Scientist: How does a small helical binder cover a greasy patch while also satisfying the charges around it? That is the problem at this site on dihydrofolate reductase from Halobacteriales, where methionines and a leucine lie among acidic and basic side chains.

The target sequence: MTRLVLIAAIAENGVIGNDGGMPWHYSEDMRHFKETTMGHPVVMGRTTYESIAAQMDGPLPGRTNVVLSRSNPDLPEEVVLVHGVEEAMAEIEELDDVAYITGGAAVYEQFLPHADEMILTEIHESYEGDTYFPEWDPEEWREVERDERDEFDFVRYER

The starting binder, an 80-residue miniprotein: ETEIEKLDRKLDRFGEDSFGGIMFFLQERYPPDEEFYEEFEEIYKEIQKVKDPEERKEMWDELMELIKKVFREYLEELER

Modelled complex:
């Protein structure tokens, strides 16, 4: 079974985004995301993919981009389109022993019940935003690693 | 088109509300652990403290020119 890992940066108040972007800018977090996910499938919603593709002029390099959409958007040939969580998990099983769920909020919510691990960047400040990480039960999860920084911590949770 | 010319065009399309996107693009495309990324980030934090929109825009334009200069030099060194 492929390990499903949610990876997200989350403000103290739960915000993960505002108007299609992130209100914070931490170069170390961007490096952490790249190094953690490189070479592995990344699973995202259509809106998140479109935001990334606009910034990158294409899919995230070096990773199989798996896009969850209820419709049939026009996507590059190398991008894997799936229409639901079960289809996504079936595609991921064929690709790797680990896959990363990279957002947005609806995709985090849909995959949270299936996740084995969360790798969270817990930002020490609250931000105004319109998009939030789903509520999760801390008693179901075990904190297994915390690397502290001045403005955020890198935290890993398992179950 | 050269890698430098592609970078210049990409950076010209970003506005001051796009710093995160610029940094994401650069760190995804180039080695992500260079010290100049932290320098850009620190300059951006100073820009965010400025309330006068015209002063912020001027500082933003200077940051963008610095990023172009740094990466032009970086890419030229790689070709040597």
């Amino acid at each position: 079974m492929t390990r499903l890992v949610l990876i997200a940066a989350i403000a103290e108040n739960g915000v993960i985004g505002n108007d299609g972007g992130m209100p914070w800018h931490y170069s170390e977090d961007m490096r952490h995301f790249k190094e953690t996910t490189m070479g592995h499938p990344v699973v995202m919603g259509r809106t998140t993919y479109e935001s990334i593709a606009a910034q990158m002029d294409g899919p995230l390099p070096g990773r199989t981009n798996v896009v969850l959409s209820r419709s049939n958007p026009d996507l590059p040939e190398e991008v894997v389109l799936v229409h639901g969580v079960e289809e996504a998990m079936a595609e991921i099983e064929e690709l790797d022993d680990v896959a990363y769920i990279t957002g947005g909020a609806a995709v985090y919510e849909q995959f949270l019940p299936h996740a084995d691990e969360m790798i969270l960047t817990e930002i020490h400040e609250s931000y105004e935003g319109d998009t939030y990480f789903p509520e999760w039960d801390p008693e179901e999860w075990r904190e297994v690693e915390r690397d502290e920084r001045d403005e955020f911590d890198f935290v890993r949770y398992e179950r | 088109e050269t890698e430098i010319e592609k970078l210049d065009r990409k950076l010209d399309r970003f506005g001051e509300d796009s710093f995160g996107g610029i940094m994401f693009f650069l760190q995804e495309r180039y080695p992500p652990d260079e010290e100049f990324y932290e320098e850009f980030e620190e300059i951006y934090k100073e820009i965010q403290k400025v309330k006068d929109p015209e002063e912020r825009k001027e500082m933003w334009d200077e940051l963008m020119e610095l990023i172009k200069k740094v990466f032009r030099e970086y890419l030229e060194e790689l070709e040597r």

Colleague: All the structures and binding effects we discuss are computed predictions, not measurements. In the starting model, the binder's second helix lays Phe24 against target Met30, Met56 and Leu60, with the first and third helices on either side. Each round edits the best design so far, called the reference, and is judged against it.

Scientist: What's Gly21Ala + Glu28Asp + Pro32Gly likely to do to binding?

Colleague: Likely diminish it, by prediction. Binder Ala21 now rests against target Gln55, but the shorter Asp28, while still paired with target Arg63, no longer leans on target Lys34 and Leu60. Gly32 gives up the proline's contacts too. Lost surface coverage may be the cost.

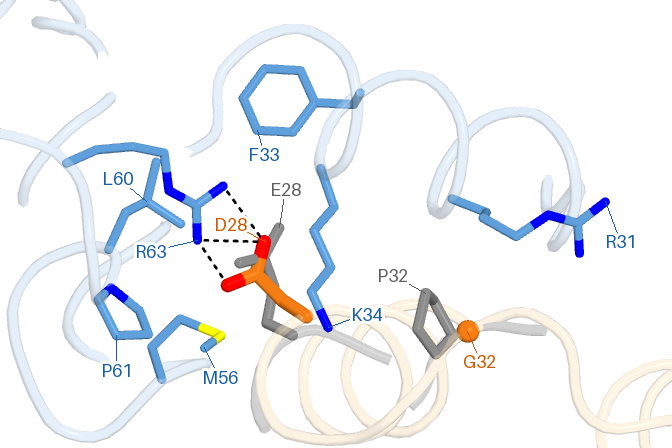
Glu28Asp + Pro32Gly near target Arg31, Lys34 and Arg63, with old side chains gray, new ones orange and target residues blue. Each close-up shows one of several predicted models, with close polar atoms joined by dashes; the text counts only contacts that most of the models share.

Scientist: What verdict would you give Lys10Trp + Gln27His + Glu38Gln?

Colleague: Strongly unfavourable; predicted binding drops sharply. His27 keeps the glutamine's contacts, but in the first helix both positions 10 and 13 lose their salt bridges to target Asp57. I suspect the loss of the lysine, whose charge tryptophan cannot replace.

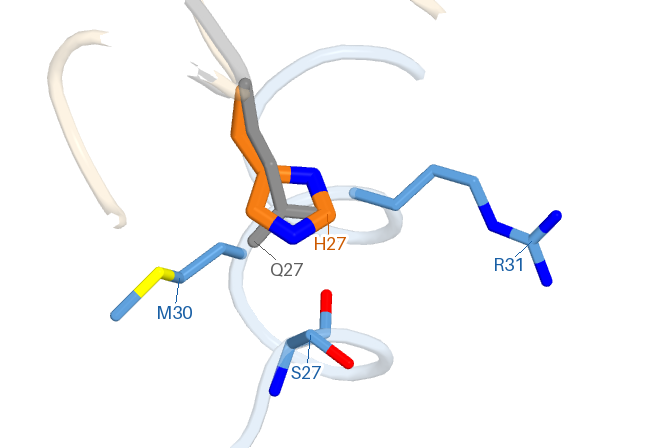
Gln27His beside target Ser27, Met30 and Arg31.

Scientist: Is Met23Leu + Phe71Met harmful or helpful to the complex?

Colleague: Helpful, by prediction, so this becomes the reference. Leu23, in the second helix, keeps target Met30 and also reaches target Ser27, while binder Arg29 gains a hydrogen bond to the backbone of target Met56. Branched leucine may fit more snugly, though Met71, without lasting target contact, could act through the fold.

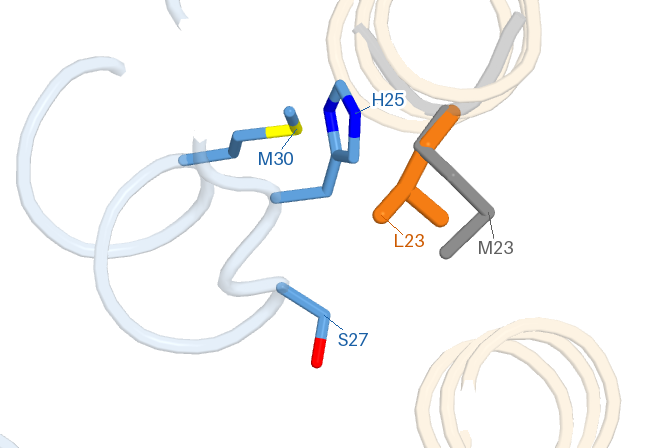
Met23Leu among target His25, Ser27 and Met30.

Scientist: What's Lys10Ser + Phe24His + Lys45Arg likely to do?

Colleague: It is expected to diminish binding greatly. Ser10 and Arg45 lose the salt bridges to target Asp57 and Glu151, respectively. His24 hydrogen-bonds to target Gln55 but leaves target Leu60, and a polar ring probably suits that greasy patch poorly. Any of the three could contribute.

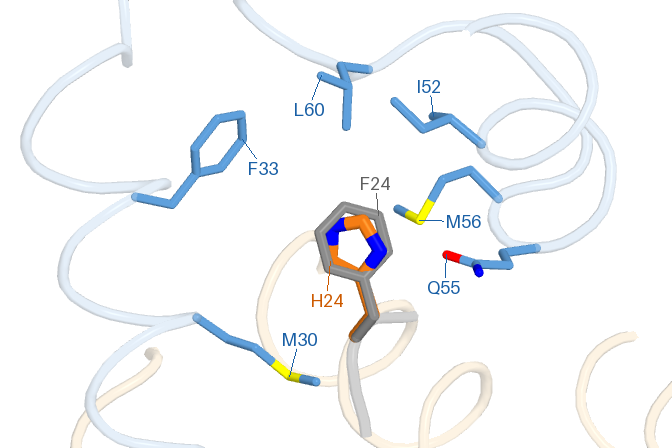
Phe24His with target Met30, Gln55, Met56 and Leu60.

Scientist: Your verdict on Arg29Asn + Pro31Asp?

Colleague: Unfavourable; modelled binding goes down. Asp31, in the binder's loop, makes a new salt bridge with target Arg31, but the short Asn29 loses the hydrogen bond to target Met56. Binder Leu23 and Gln27 also stop nestling against target Ser27.

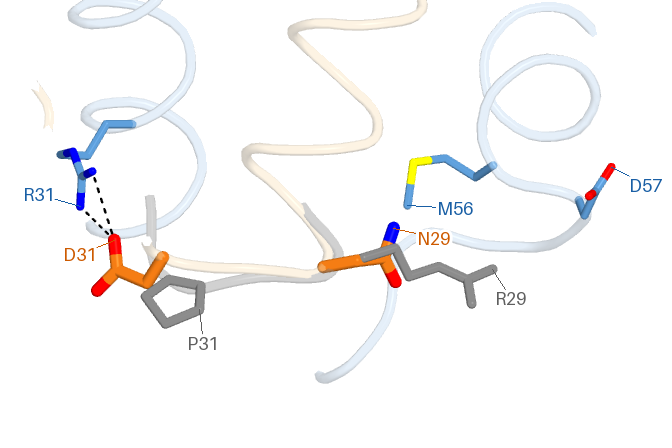
Arg29Asn + Pro31Asp near target Arg31, Met56 and Asp57.

Scientist: Does Pro31Asp + Gln48Glu help or harm?

Colleague: It is predicted to harm. Asp31 again pairs with target Arg31, the same contacts with target Ser27 go, and Glu48 stays clear of the target. Perhaps, in this reference, the new pairing pulls the neighbouring helix out of place.

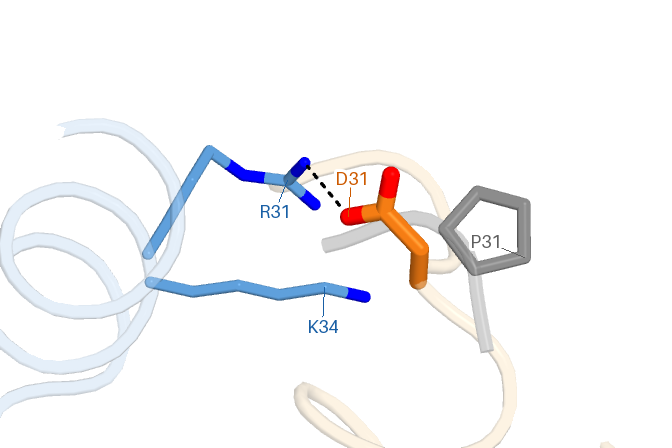
Pro31Asp beside target Arg31 and Lys34.

Scientist: What should Gln27His + Asp33Pro do to binding?

Colleague: Likely diminish it, the prediction says. His27 adds contact with target Met30 and Arg31, yet binder Tyr30 loses its backbone hydrogen bond to target Lys34, and binder Pro32 leaves target Arg31. A second consecutive proline may constrain the loop awkwardly, or the histidine ring may displace it.

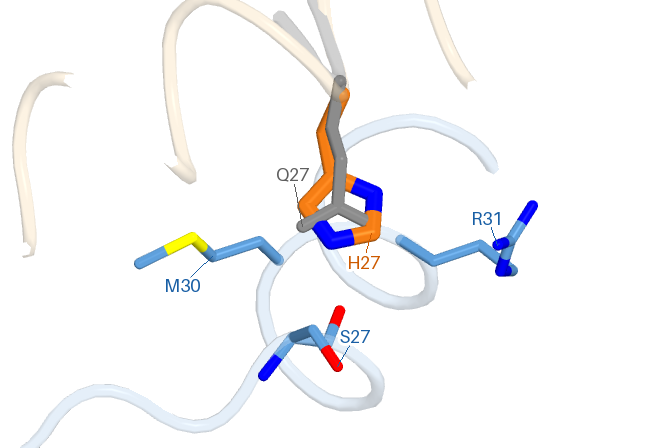
Gln27His with target Ser27, Met30 and Arg31.

Scientist: How would you judge Lys6Arg + Tyr37Phe + Glu76Lys?

Colleague: Unfavourable; expected binding falls. Phe37, in the third helix, settles against target Ser27, which the tyrosine only grazes, while binder Leu23 loses that contact. The other two positions have no lasting partner on the target. The contacts don't really explain this one.

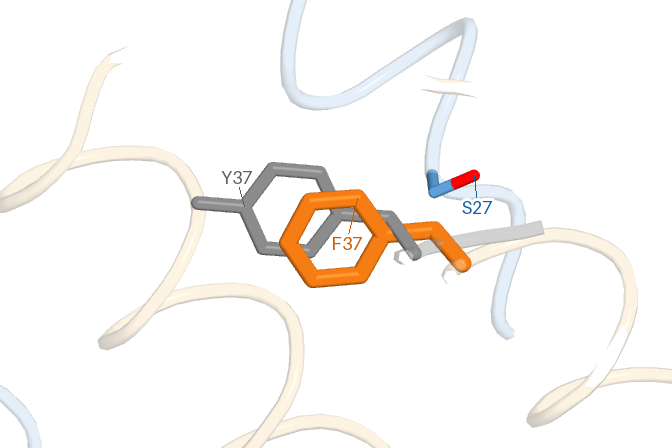
Tyr37Phe next to target Ser27.

Scientist: Is Phe19Asn + Phe24Trp + Tyr30Gln harmful or helpful?

Colleague: Very harmful in the prediction, which cannot place the binder reliably. In the reference, Phe19 lies against target His25 and Phe24 covers the greasy patch. Removing one ring and enlarging the other could spoil that fit, though Gln30 may matter too.

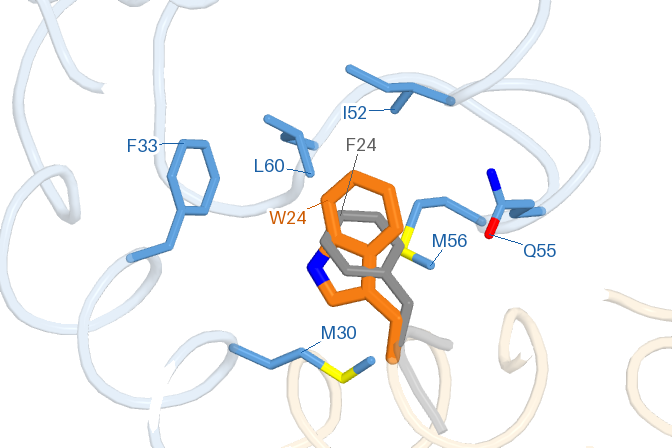
Phe24Trp with target Met30, Phe33, Met56 and Leu60.

Scientist: What's the likely effect of Glu28Tyr + Tyr37Gln + Lys45Arg?

Colleague: Binding is predicted to be much weaker, again without a trustworthy bound arrangement. Binder Glu28 normally pairs with target Arg63, and tyrosine is both uncharged and bulkier. Crowding is plausible, as is losing the link from position 45 to target Glu151.

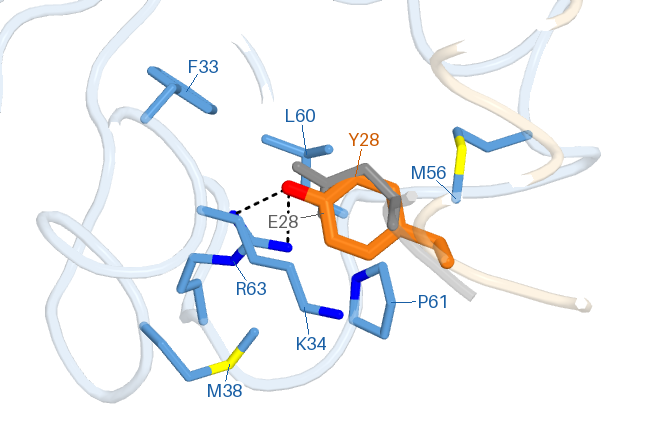
Glu28Tyr near target Lys34, Met56, Leu60 and Arg63.

Scientist: What verdict does Arg13Lys + Glu28Gln + Arg29Tyr get?

Colleague: Strongly unfavourable; computed binding falls steeply. Gln28 reduces the salt bridge with target Arg63 to a hydrogen bond, and Tyr29 trades its hydrogen bond for nonpolar contact with target Met56 and Pro61. Lys13 still pairs with target Asp57, but binder Lys10 no longer does. The combined polar losses may outweigh the added packing.

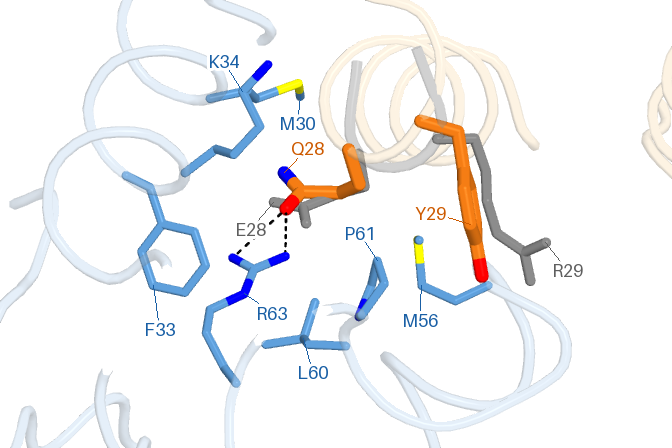
Glu28Gln + Arg29Tyr beside target Met56, Pro61 and Arg63.

Scientist: Is Phe14Leu + Pro32Asn helpful or harmful?

Colleague: Neither; it is predicted to be roughly neutral, and the reference stands. Asn32 touches target Arg31 and Lys34 as proline does, and Leu14 gives up only a glancing contact with target Gln55. Both loop positions seem to have some latitude.

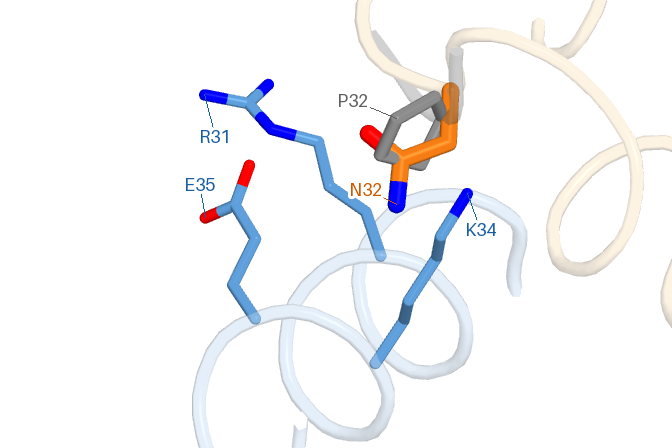
Pro32Asn near target Arg31, Lys34 and Glu35.

Scientist: What's Lys10Leu + Glu41Pro likely to do?

Colleague: It is predicted to diminish binding severely. Leu10 touches target Asp57 but cannot form the salt bridge or the hydrogen bonds to the backbone of target Ala54 and Gln55. Pro41 loses the hydrogen bonds to target Ser27 and may kink the third helix. Both flanks lose polar contacts at once.

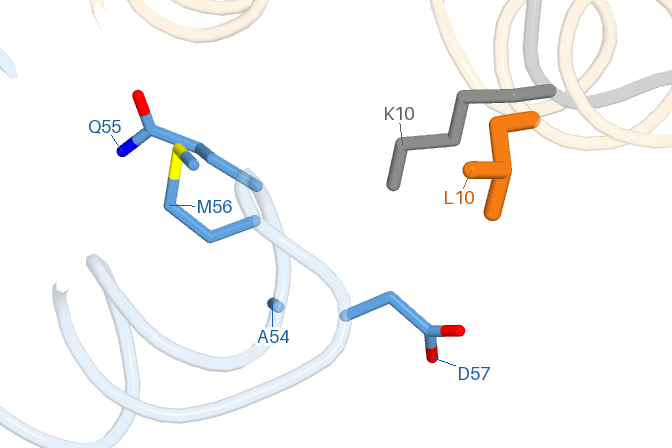
Lys10Leu alongside target Ala54, Gln55 and Asp57.

Scientist: Your verdict on Gln27Val + Pro32Leu + Glu38Lys?

Colleague: Favourable; predicted binding goes up, and all three edits enter the reference. Val27 gives up a hydrogen bond to target Ser27 but rests against target Ser27, Met30 and Arg31. The Leu32 backbone hydrogen-bonds to target Arg31, and Lys38 forms a salt bridge with the target's Glu28. Compact nonpolar packing and better charge matching could both contribute.

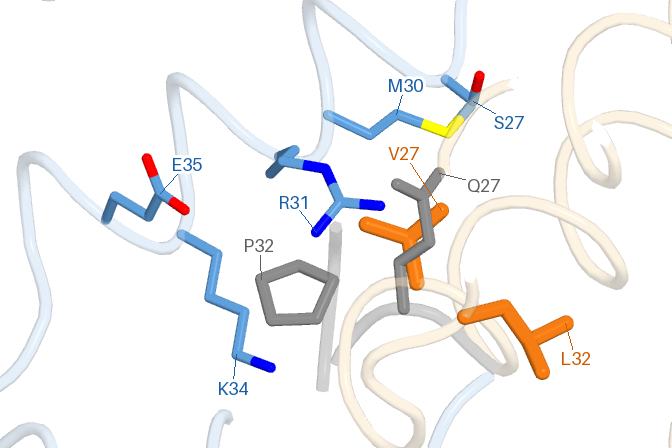
Gln27Val + Pro32Leu with target Ser27, Met30, Arg31 and Lys34.

Scientist: Does Glu34Ser + Tyr37Arg harm or help?

Colleague: It is expected to harm. Binder Glu34, in the third helix, engages target Ser27, Glu28 and Arg31, and serine holds none of them. Arg37 hydrogen-bonds to target Ser27 but brings positive charge close to target Arg31, which probably repels it.

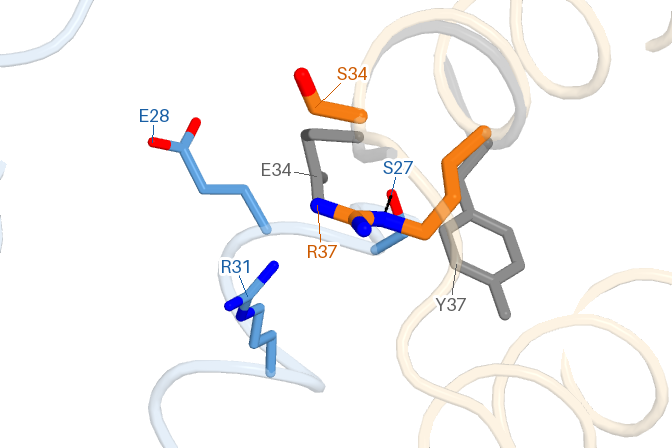
Glu34Ser + Tyr37Arg near target Ser27, Glu28 and Arg31.

Scientist: What might Glu28Ile + Leu32Ala + Glu34Arg do to binding?

Colleague: Nothing much, by prediction, so the reference is unchanged. The salt bridges to target Arg63 and Arg31 disappear, but Ile28 lies against target Lys34, Met56 and Pro61, Ala32 meets target Arg31, and binder Tyr30 regains its hydrogen bond. These gains may compensate; neither salt bridge looks indispensable.

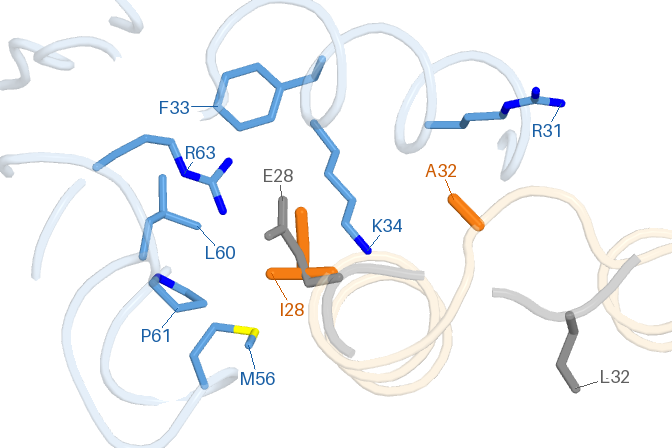
Glu28Ile + Leu32Ala among target Arg31, Lys34, Met56 and Pro61.

Scientist: Is Arg13Glu + Pro31Asp + Glu34Met harmful or helpful?

Colleague: Helpful in the model, and it becomes the reference. Met34 spreads along target Ser27, Glu28 and Arg31 in place of the glutamate's polar bonds. Asp31 now pairs with target Lys34, whereas in the earlier rounds its partner is target Arg31, so its value may depend on its neighbours. Glu13 swaps a salt bridge for likely repulsion from target Asp57, so the gain may come despite it.

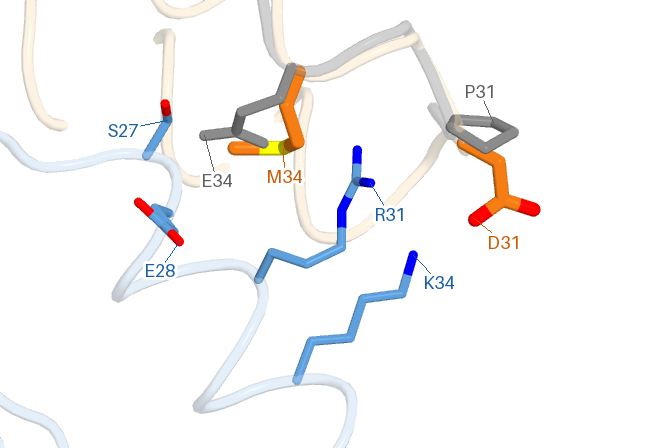
Pro31Asp + Glu34Met beside target Ser27, Glu28, Arg31 and Lys34.

Scientist: What verdict would you give Leu23Lys + Glu41Gln + Lys45Glu?

Colleague: Strongly unfavourable; predicted binding is far weaker. Lys23 hydrogen-bonds to the backbone of target His25 but puts a charge near nonpolar target Met30. Gln41 lets go of target Ser27, and Glu45 cannot pair with the equally acidic target Glu151. Each is a plausible cost.

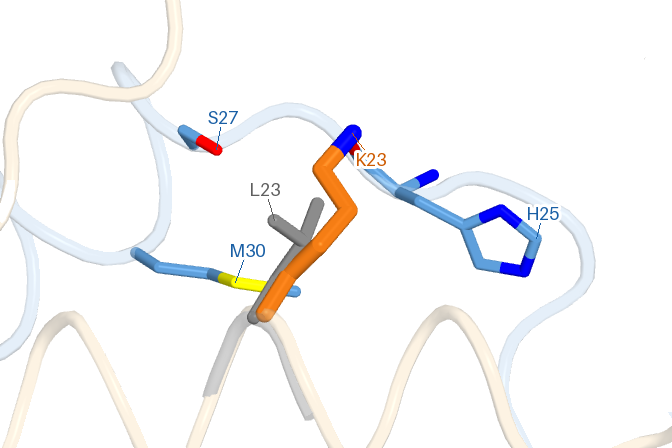
Leu23Lys among target His25, Ser27 and Met30.

Scientist: Which design comes out best overall?

Colleague: The one carrying Met23Leu + Phe71Met, then Gln27Val + Pro32Leu + Glu38Lys, then Arg13Glu + Pro31Asp + Glu34Met. It is predicted to bind far better than the start, with a confidently modelled interface.

Its sequence: ETEIEKLDRKLDEFGEDSFGGILFFLVERYDLDMEFYKEFEEIYKEIQKVKDPEERKEMWDELMELIKKVMREYLEELER

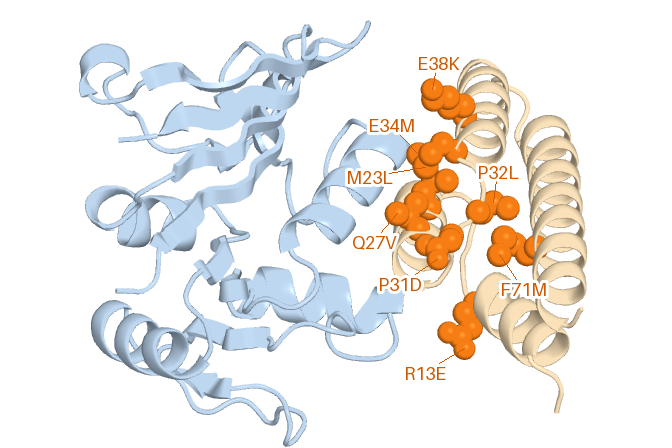
The final complex, with the target pale blue, the binder pale orange and side chains that differ from the start as orange spheres.

Scientist: So what does this target want from a binder?

Colleague: The predictions favour a nonpolar centre on the second helix: Phe24 against target Met30, Ile52, Met56 and Leu60, Phe19 against target His25, Phe25 against target Met56, and aliphatic Leu23 and Val27 around target Met30. Binder position 28 seems to suit a side chain that covers target Lys34 and Met56. Glutamate adds a salt bridge there and isoleucine appears tolerated, but coverage alone doesn't rescue the glutamine variant.

Around that centre, they favour polar anchors: Lys10 for target Asp57 and the adjacent backbone, Arg29 for the backbone of target Met56, Glu41 for target Ser27, and Lys45 for target Glu151. An acid at binder position 31 looks useful when it reaches target Lys34, in company with Val27, Leu32 and Met34.

Because the edits come in groups, blame on any one is an inference. Still, every round that replaces binder Lys10, Phe24, Glu41 or Lys45 is predicted to bind far worse. The predictions favour keeping those four, keeping charge out of the nonpolar centre, and avoiding a positive side chain close to target Arg31.